# Minibinder variants against a Deinococcus DUF1801 protein

The target is a DUF1801 domain-containing protein from Deinococcus.

Target sequence: MNPAVTAFLAALEHPHRAQIGELRAVILAANPAIREEVKWNAPSFRLADHFATFKLRPESTLQVVLHTGAKVRAEPLVMHIDDPAGLLAWVAPDRAVLTLRDPDTVAAHSDAVQGIVRQWIAQLPAAPADDLPRVGAPARRALATAGITTLADLAPRTEKEVAGLHGLGPKALGLLREALRERGLTFSDERDSG

Starting binder: MSEEEQEEMKELMRKFLKRGPIKNASPEFVEEMLEVFKEAVEEKGIEDPFDWFDSIFMEAWLATEPDPSNEELLEEFKKALEQN

Modelled complex:
């Protein structure tokens, strides 16, 4: 259990704080690899990326949003979940709201919740989303023409090579550099400097 | 933000609203959300406004009641912008 999430819950003013803690434990128990953080001012769960986050309002129910990360993917996933208990309300093919209408029913629904979570995480990519940051249309065209459609395509290139692409300006280059760094990657010529 | 980036941001805003709290957001509301967002981007010197918007909108939506009014969502959006 992450102490930051525990501290967040201890400070939380919510009539069903105890039941939130119960549901937290149920979700964590679905798979030993699930990690938790405070994200988006709420308890959130991740593997490679975040996939489930508490929605703390309305306060009358318990809600968890199942998702595929905050970013809209270039190719959105389409999730298929067997939900015989009817806990999910779908808002998009890759986003559903799991609701327990009676917060005192966490234990009664624990198997159903874990079943949903296990199905959800089984359909997630093994690695974080590899999409390029959004850049202006000229830069997008330049990258596409050069065969660069993902961060994995980008990292083997030199910064000098990418900076020389027609239509790619300093702002776009800065966004690309930062996106690589956020993934622990660099342009190939940055790795060669001594 | 360039005119092209503003149009892309509005399209992104419509997509997020449709996936969450306000399925039939008015063009006026989308324009108001864009203006508030542009001011925050400039004030805070945000280099990747699309990445930042994704996170800000998630935080704002999670903080709303069900079926929020335009005013309620915009209030939470402004709060999330200030806090980040």
């Amino acid at each position: 259990m992450n102490p930051a999430v525990t501290a967040f819950l201890a400070a939380l003013e919510h009539p069903h704080r105890a039941q939130i803690g119960e549901l937290r434990a149920v979700i964590l128990a679905a798979n030993p690899a699930i990690r938790e953080e405070v994200k988006w001012n709420a308890p959130s769960f991740r593997l490679a990326d975040h996939f489930a986050t508490f929605k703390l309002r309305p306060e009358s129910t318990l809600q968890v949003v199942l998702h595929t990360g905050a970013k809209v993917r270039a190719e959105p996933l389409v999730m298929h979940i067997d939900d015989p208990a009817g806990l999910l309300a779908w808002v998009a093919p890759d986003r559903a709201v799991l609701t327990l209408r009676d917060p005192d029913t966490v234990a009664a629904h624990s198997d159903a919740v874990q079943g949903i979570v296990r199905q959800w995480i089984a359909q997630l990519p093994a690695a974080p989303a590899d999409d390029l940051p959004r850049v202006g249309a000229p830069a997008r065209r330049a990258l596409a023409t050069a065969g660069i459609t993902t961060l994995a395509d980008l990292a083997p290139r030199t910064e000098k090579e990418v900076a020389g692409l027609h239509g790619l300006g300093p702002k776009a280059l800065g966004l690309l550099r930062e996106a690589l760094r956020e993934r622990g990657l660099t342009f190939s010529d940055e790795r060669d400097s001594g | 933000m360039s005119e092209e980036e503003q149009e892309e941001m509005k399209e992104l805003m419509r997509k997020f609203l449709k996936r969450g709290p306000i399925k039939n957001a008015s063009p006026e509301f989308v324009e108001e959300m864009l203006e508030v967002f542009k001011e925050a981007v400039e004030e805070k010197g945000i280099e990747d406004p699309f990445d930042w918007f994704d996170s800000i909108f998630m935080e704002a939506w999670l903080a709303t009641e069900p079926d929020p009014s335009n005013e309620e969502l915009l209030e939470e959006f402004k709060k999330a912008l200030e806090q980040n």

All structures and binding effects described here are computed predictions, not measurements.

## 1. E47Y/E65W

With the binder loop edits E47Y/E65W, predicted binding is far weaker than for the starting design. E47 only grazes target K171 and L175, whereas E65 forms a salt bridge with target R57, which tryptophan cannot do. That loss may matter, but the mutant cannot be placed reliably on the target, and the effects of the two edits cannot be separated.

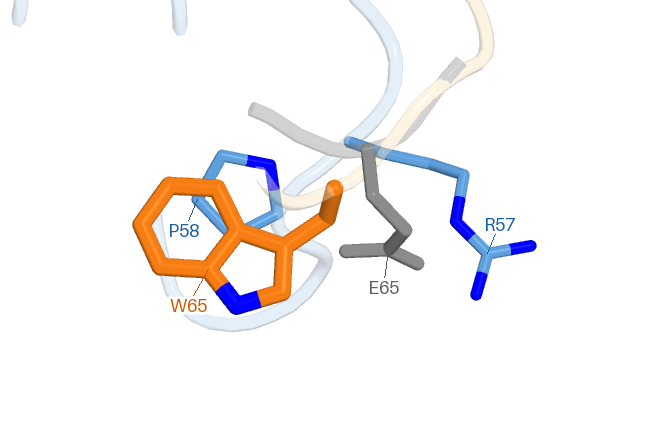
E65W is shown with target R57 and P58, with the old side chain in gray, the new one in orange and target residues in blue. Dashes in these pictures mark polar contacts in a single prediction; some don't hold up in repeat predictions, and the text doesn't count them.

## 2. F50M

F50M, in binder helix 3, scores about level with the starting design and is not kept. The phenylalanine rests against target R134, while methionine finds no lasting partner. The binder also shifts, losing the salt bridge from its E8 to target R140 and the packing of its L12 and F16 on target R134 and V72. The contacts do not explain why this costs so little.

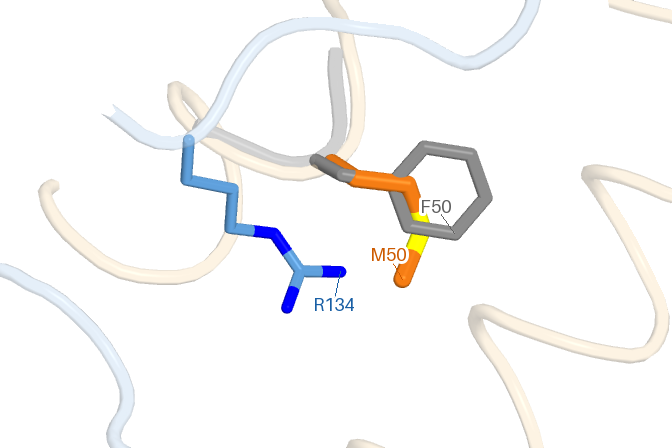
F50M is shown beside target R134, with the old binder laid onto the new pose.

## 3. R19D/D54I

Predicted affinity is essentially unchanged by R19D/D54I, so the starting design stays. In helix 1, binder R19 pairs with target D94 but lies near the like charge of target R95; D19 touches target A92 instead. In helix 3, I54 meets target V72, replacing the aspartate's packing on target A70 and K71 and its salt bridge to R134. Binder L12 and M58 also lose some packing. New contacts and reduced repulsion may offset these losses.

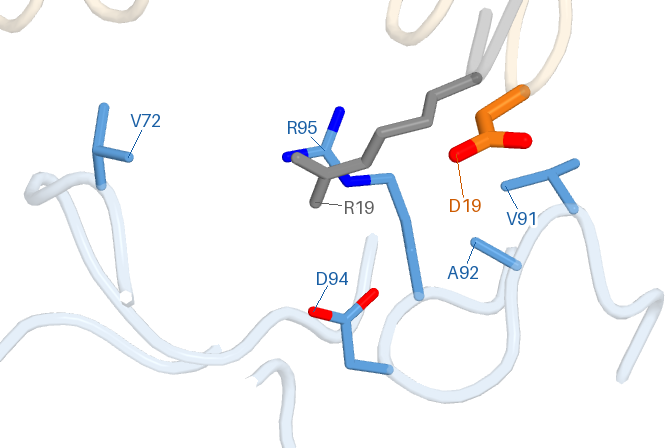
R19D is shown among target V72, V91, A92, D94 and R95.

## 4. E59K

Computed binding goes down sharply with E59K, a charge reversal in binder helix 3. The glutamate lies against target W40 and N41, and the lysine mutant has no dependable binding position. The target site is rich in lysine and arginine, so an added positive charge is plausibly unwelcome.

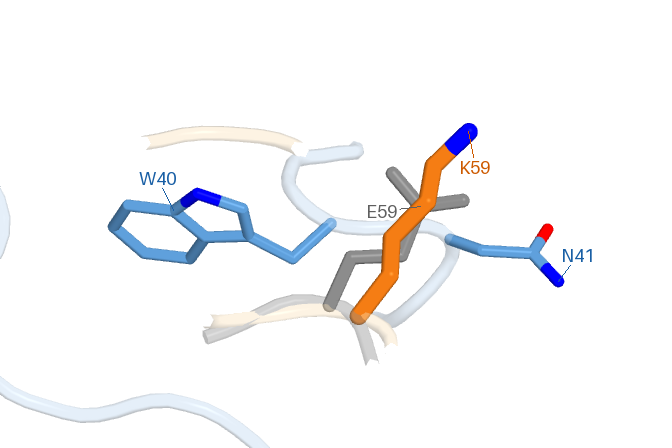
E59K is shown with target W40 and N41.

## 5. D51W

The helix 3 mutant D51W ranks lower than the starting design. Binder D51 forms a salt bridge with target K71; tryptophan instead lies against target A70 and K71 and hydrogen bonds to the A70 backbone. The binder shifts, and its E8, L12 and F16 lose contacts. Because F50M loses those same helix 1 contacts without penalty, the missing charge or added bulk at position 51 seems the likelier cause.

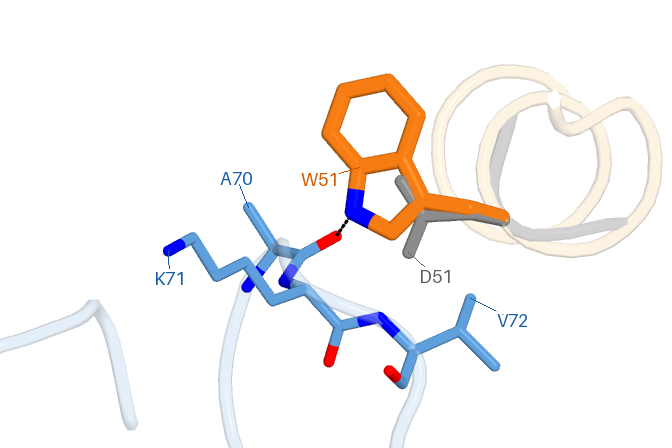
D51W is shown with target A70, K71 and V72, with the old binder superimposed on the new pose.

## 6. L62V

Shortening a helix 3 side chain with L62V makes predicted binding weaker. Binder L62 nestles among target W40, T53, K55 and V65, which valine only skims, and binder M58 loses its packing on target A70 and R95. Valine is also hydrophobic, so the result suggests that this patch needs leucine's reach and shape.

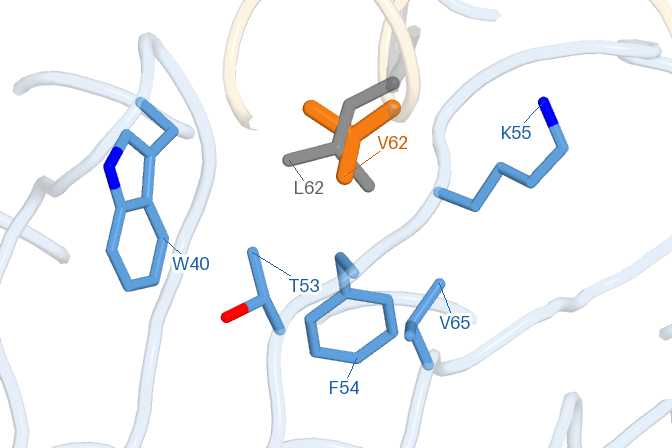
L62V is shown among target W40, T53, F54, K55 and V65.

## 7. E8Q/W61D

E8Q/W61D scores below the starting design. In helix 1, neutral Q8 gives up the salt bridge to target R140. In helix 3, W61 covers target V65 and R95, while D61 replaces that packing with a salt bridge to R95. Binder D48 also leaves target L175. The new ion pair apparently does not repay the combined losses, though neither edit is tested alone.

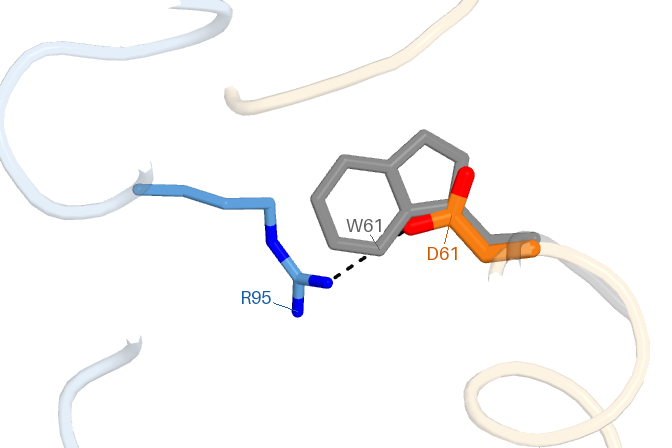
W61D is shown beside target R95, with the old binder laid onto the new pose.

## 8. P66D

With P66D, in the binder loop after helix 3, predicted affinity is far higher, and this mutant becomes the best design so far. Both proline and aspartate sit against target P58, and binder D54 loses its salt bridge to target R134, so the contacts do not account for the gain. Removing proline may free the loop, or an acid may suit the neighborhood of target K55 and R57.

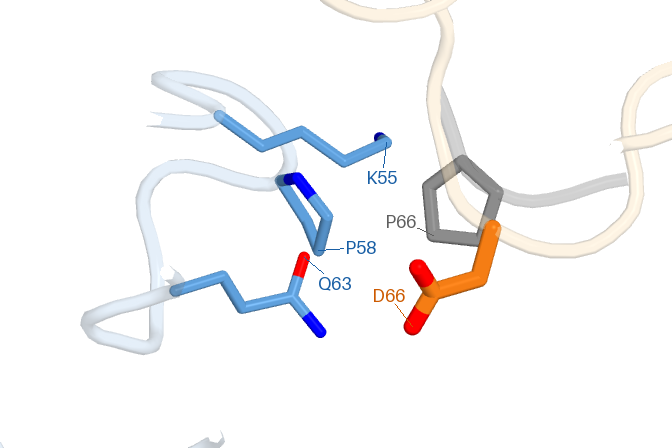
P66D is shown with target K55, P58 and Q63.

## 9. D54F/M58I

Adding the helix 3 edits D54F/M58I to the P66D design sends computed binding down. Binder D54 touches target K71, and phenylalanine extends that contact to A70 and V72. Binder M58 spans target W40 and H67, but the shorter, branched isoleucine retains only W40. Lost reach at 58 or lost charge at 54 could outweigh the added packing.

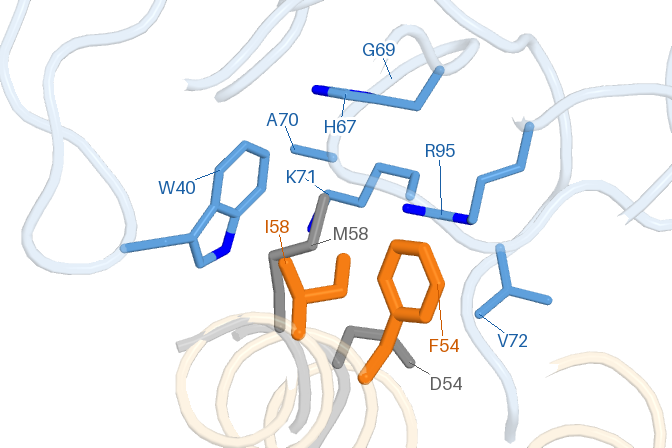
D54F/M58I is shown with target W40, H67, G69, A70, K71, V72 and R95.

## 10. E5Q/L62G

The mutant E5Q/L62G ranks far lower than the best design so far. In helix 1, Q5 drops the glutamate's salt bridge to target K171. G62 has no side chain to fill leucine's place against target T53, K55 and V65, and binder D51 loses its salt bridge to target K71. Glycine also tends to destabilize helices. The result agrees with L62V, although E5Q may share the cost.

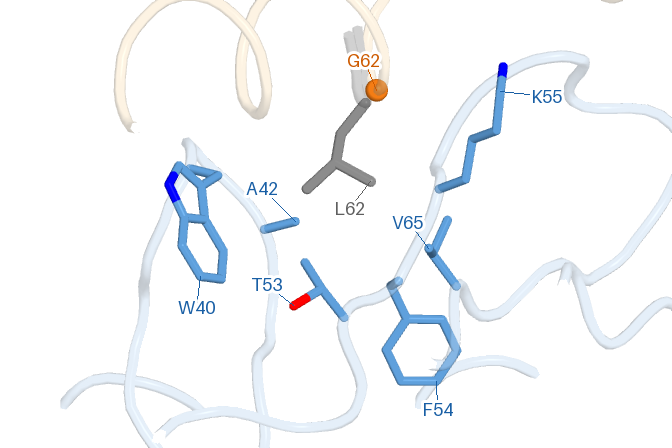
L62G is shown among target W40, A42, T53, F54, K55 and V65.

## 11. E65D

Computed binding holds about steady with the loop edit E65D, which is not carried forward. In the best design so far, binder E65 lies against target R57 and P58. Aspartate keeps the P58 contact and forms a salt bridge with R57, suggesting that either acid can serve here.

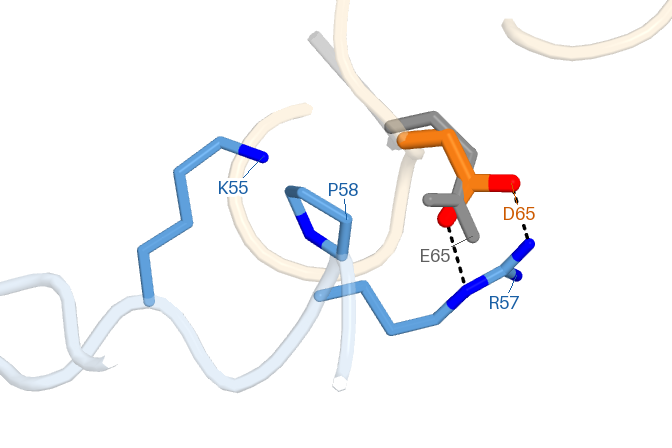
E65D is shown with target K55, R57 and P58.

## 12. D48N

D48N, in the loop before helix 3, ranks alongside the best design so far and does not replace it. Binder D48 touches target L175, whereas asparagine hydrogen bonds to the backbone of target R134. The exchange appears even, so a negative charge seems dispensable at this position.

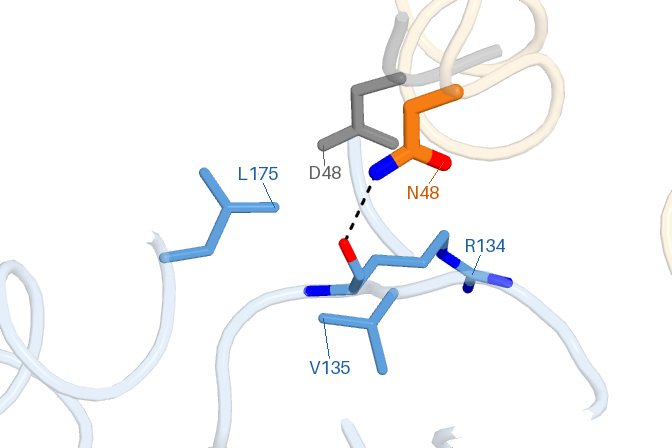
D48N is shown with target R134, V135 and L175.

## 13. E4F/M58V

Predicted affinity is lower for E4F/M58V. In helix 1, binder E4 only brushes target A137 and R140, and phenylalanine makes no persistent contact. V58 still meets target W40 but loses H67, just as isoleucine does. This again hints that methionine's length is useful, though both replacements come with a second edit.

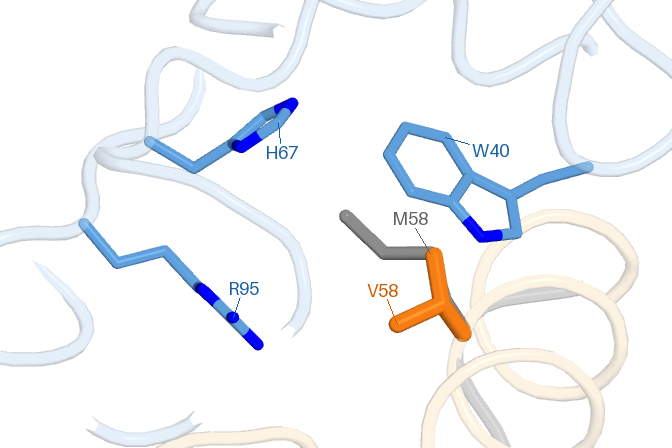
M58V is shown with target W40, H67 and R95.

## 14. P21A/Q83R

P21A/Q83R scores above the P66D design, and both edits join the best design so far. In the loop after helix 1, binder P21 has no stable target contact, while alanine settles against target V91. In helix 4, Q83 hardly reaches target N41, and the longer arginine packs against it. Either added contact, or both, could explain the gain.

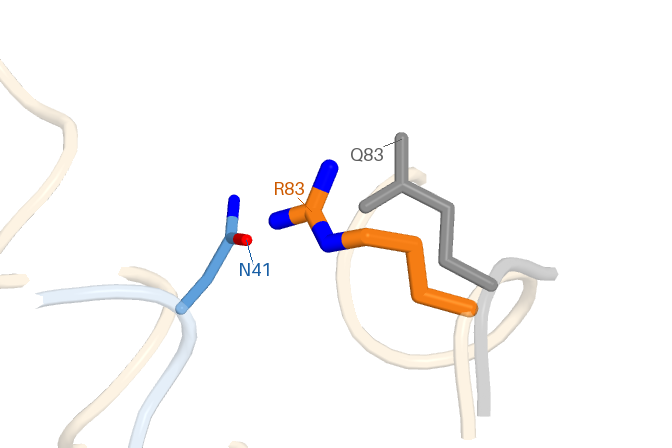
Q83R is shown beside target N41.

## 15. D54N/E59L

Predicted binding is much weaker after D54N/E59L removes two acids from helix 3. N54 trades packing on target A70 and K71 for hydrogen bonds to the G69 and A70 backbone and contact with V72. L59 keeps target W40 but loses N41. Elsewhere, binder D51 gains contacts with target K71 and V72, and binder W61 with target V97, while binder R19 leaves V72. These gains do not rescue the mutant. Given E59K, losing the glutamate is a reasonable suspect.

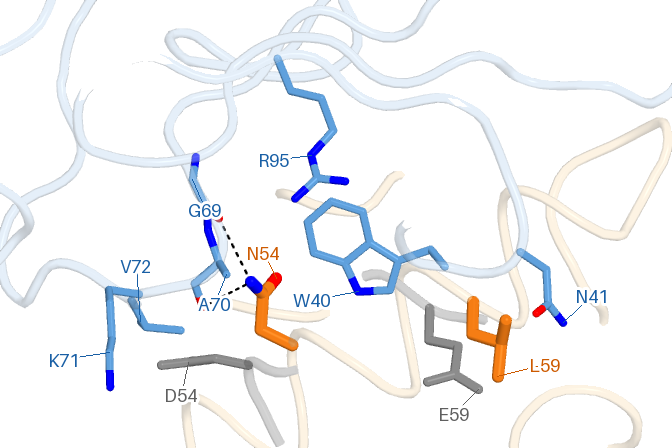
D54N/E59L is shown with target W40, N41, G69, A70, K71, V72 and R95.

## 16. E59D/D66E

E59D/D66E preserves both charges and scores far below the best design so far. The shorter D59 touches target W40 but no longer N41, and the longer E66 only skims target P58 and Q63 where aspartate rests on P58. Binder R19 and D54 also lose packing on target V72 and K71, respectively. Side-chain length appears to matter at one or both edited positions.

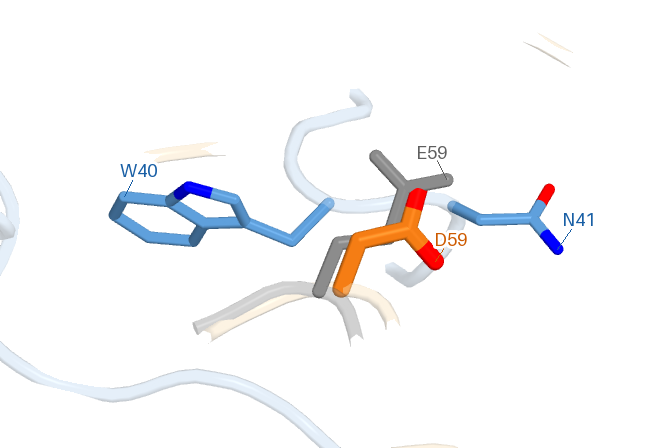
E59D is shown with target W40 and N41.

## 17. R19W/W61I

Computed binding goes down with R19W/W61I. Binder R19 hydrogen bonds to the backbone of target G69 and A70 and pairs with D94; tryptophan lies on target V72 and R95 without those polar links. I61 makes only glancing contact where W61 covers target V65 and R95, and binder S55 loses its hydrogen bond to target W40. As with W61D, loss of the broad ring may contribute, but its effect is not isolated.

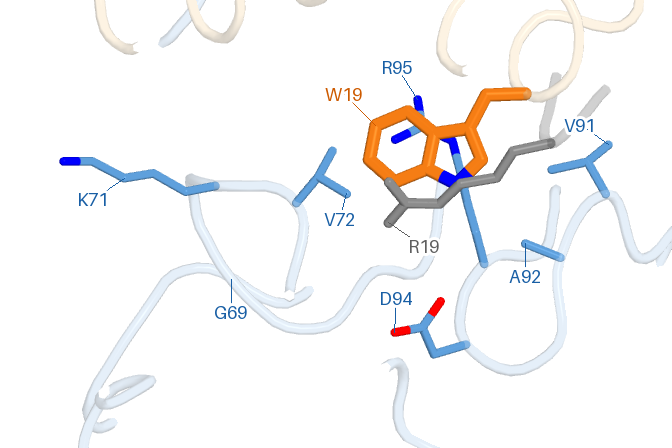
R19W is shown among target G69, K71, V72, V91, A92, D94 and R95.

## 18. F16H

The helix 1 mutant F16H ranks higher than the best design so far, and the edit is kept. Binder F16 contacts target A70, K71 and V72. Histidine touches only V72, which binder L12 now reaches as well. A smaller, more polar ring may fit better beside this target loop, although the contacts alone do not settle the reason.

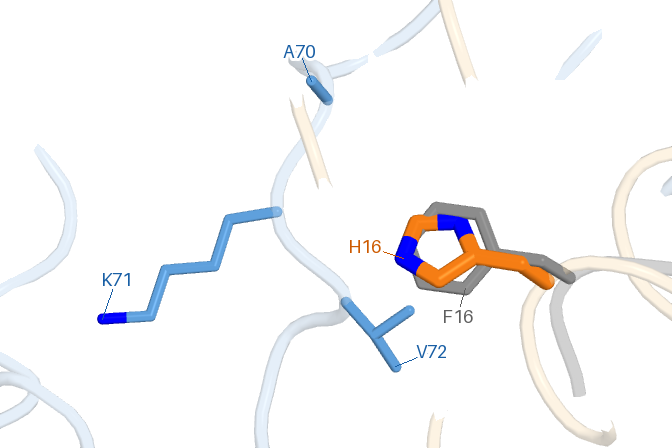
F16H is shown with target A70, K71 and V72.

## The resulting design

The best design overall carries F16H/P21A/P66D/Q83R. Its predicted binding is far stronger than that of the starting design, and its interface is modelled with confidence.

Final binder: MSEEEQEEMKELMRKHLKRGAIKNASPEFVEEMLEVFKEAVEEKGIEDPFDWFDSIFMEAWLATEDDPSNEELLEEFKKALERN

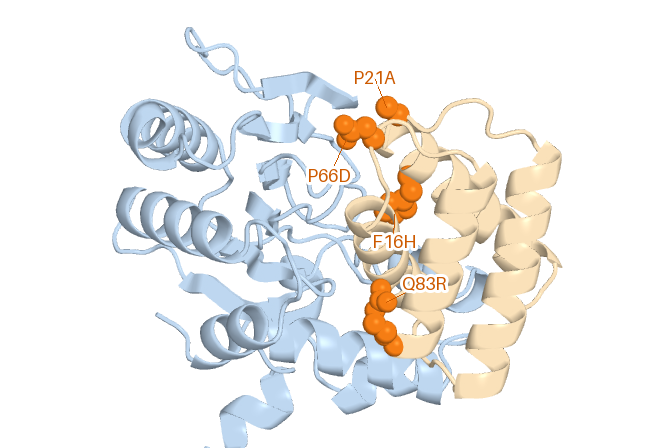
The final complex is shown with the target in pale blue, the binder in pale orange and side chains that differ from the start as orange spheres.

## What this target wants from a binder

The predictions favor a hydrophobic core on binder helix 3 with enough reach to cover target W40 and V65. Leucine at 62 has the most direct support. Methionine at 58, reaching target H67, and tryptophan at 61, lying on target V65 and R95, also appear preferred, though only paired edits test them. Beside this core, binder S55 hydrogen bonds to target W40, and glutamate is favored at 59, against target W40 and N41. Every mutant that replaces E59 ranks far lower.

Around the core, the predictions favor acids at particular positions facing this basic site. Aspartate at binder position 66, beside target P58, gives the largest computed gain. Binder E65, E72 and E76 pair with target R57, and either acid serves at 65. At the edges, the favored binder residues are histidine at 16, against target V72, and the combination of alanine at 21 and arginine at 83, against target V91 and N41. Binder positions 48 and 50 tolerate asparagine and methionine, respectively.

The predictions argue against shrinking binder L62, reversing the charge of E59 or putting tryptophan at 51. Less directly, they disfavor shortening or neutralizing E59, placing valine or isoleucine at 58, and removing the ring at 61. Extra contacts alone are a poor guide, since several mutants gain them along the target's G69 to V72 loop and still have weaker predicted binding.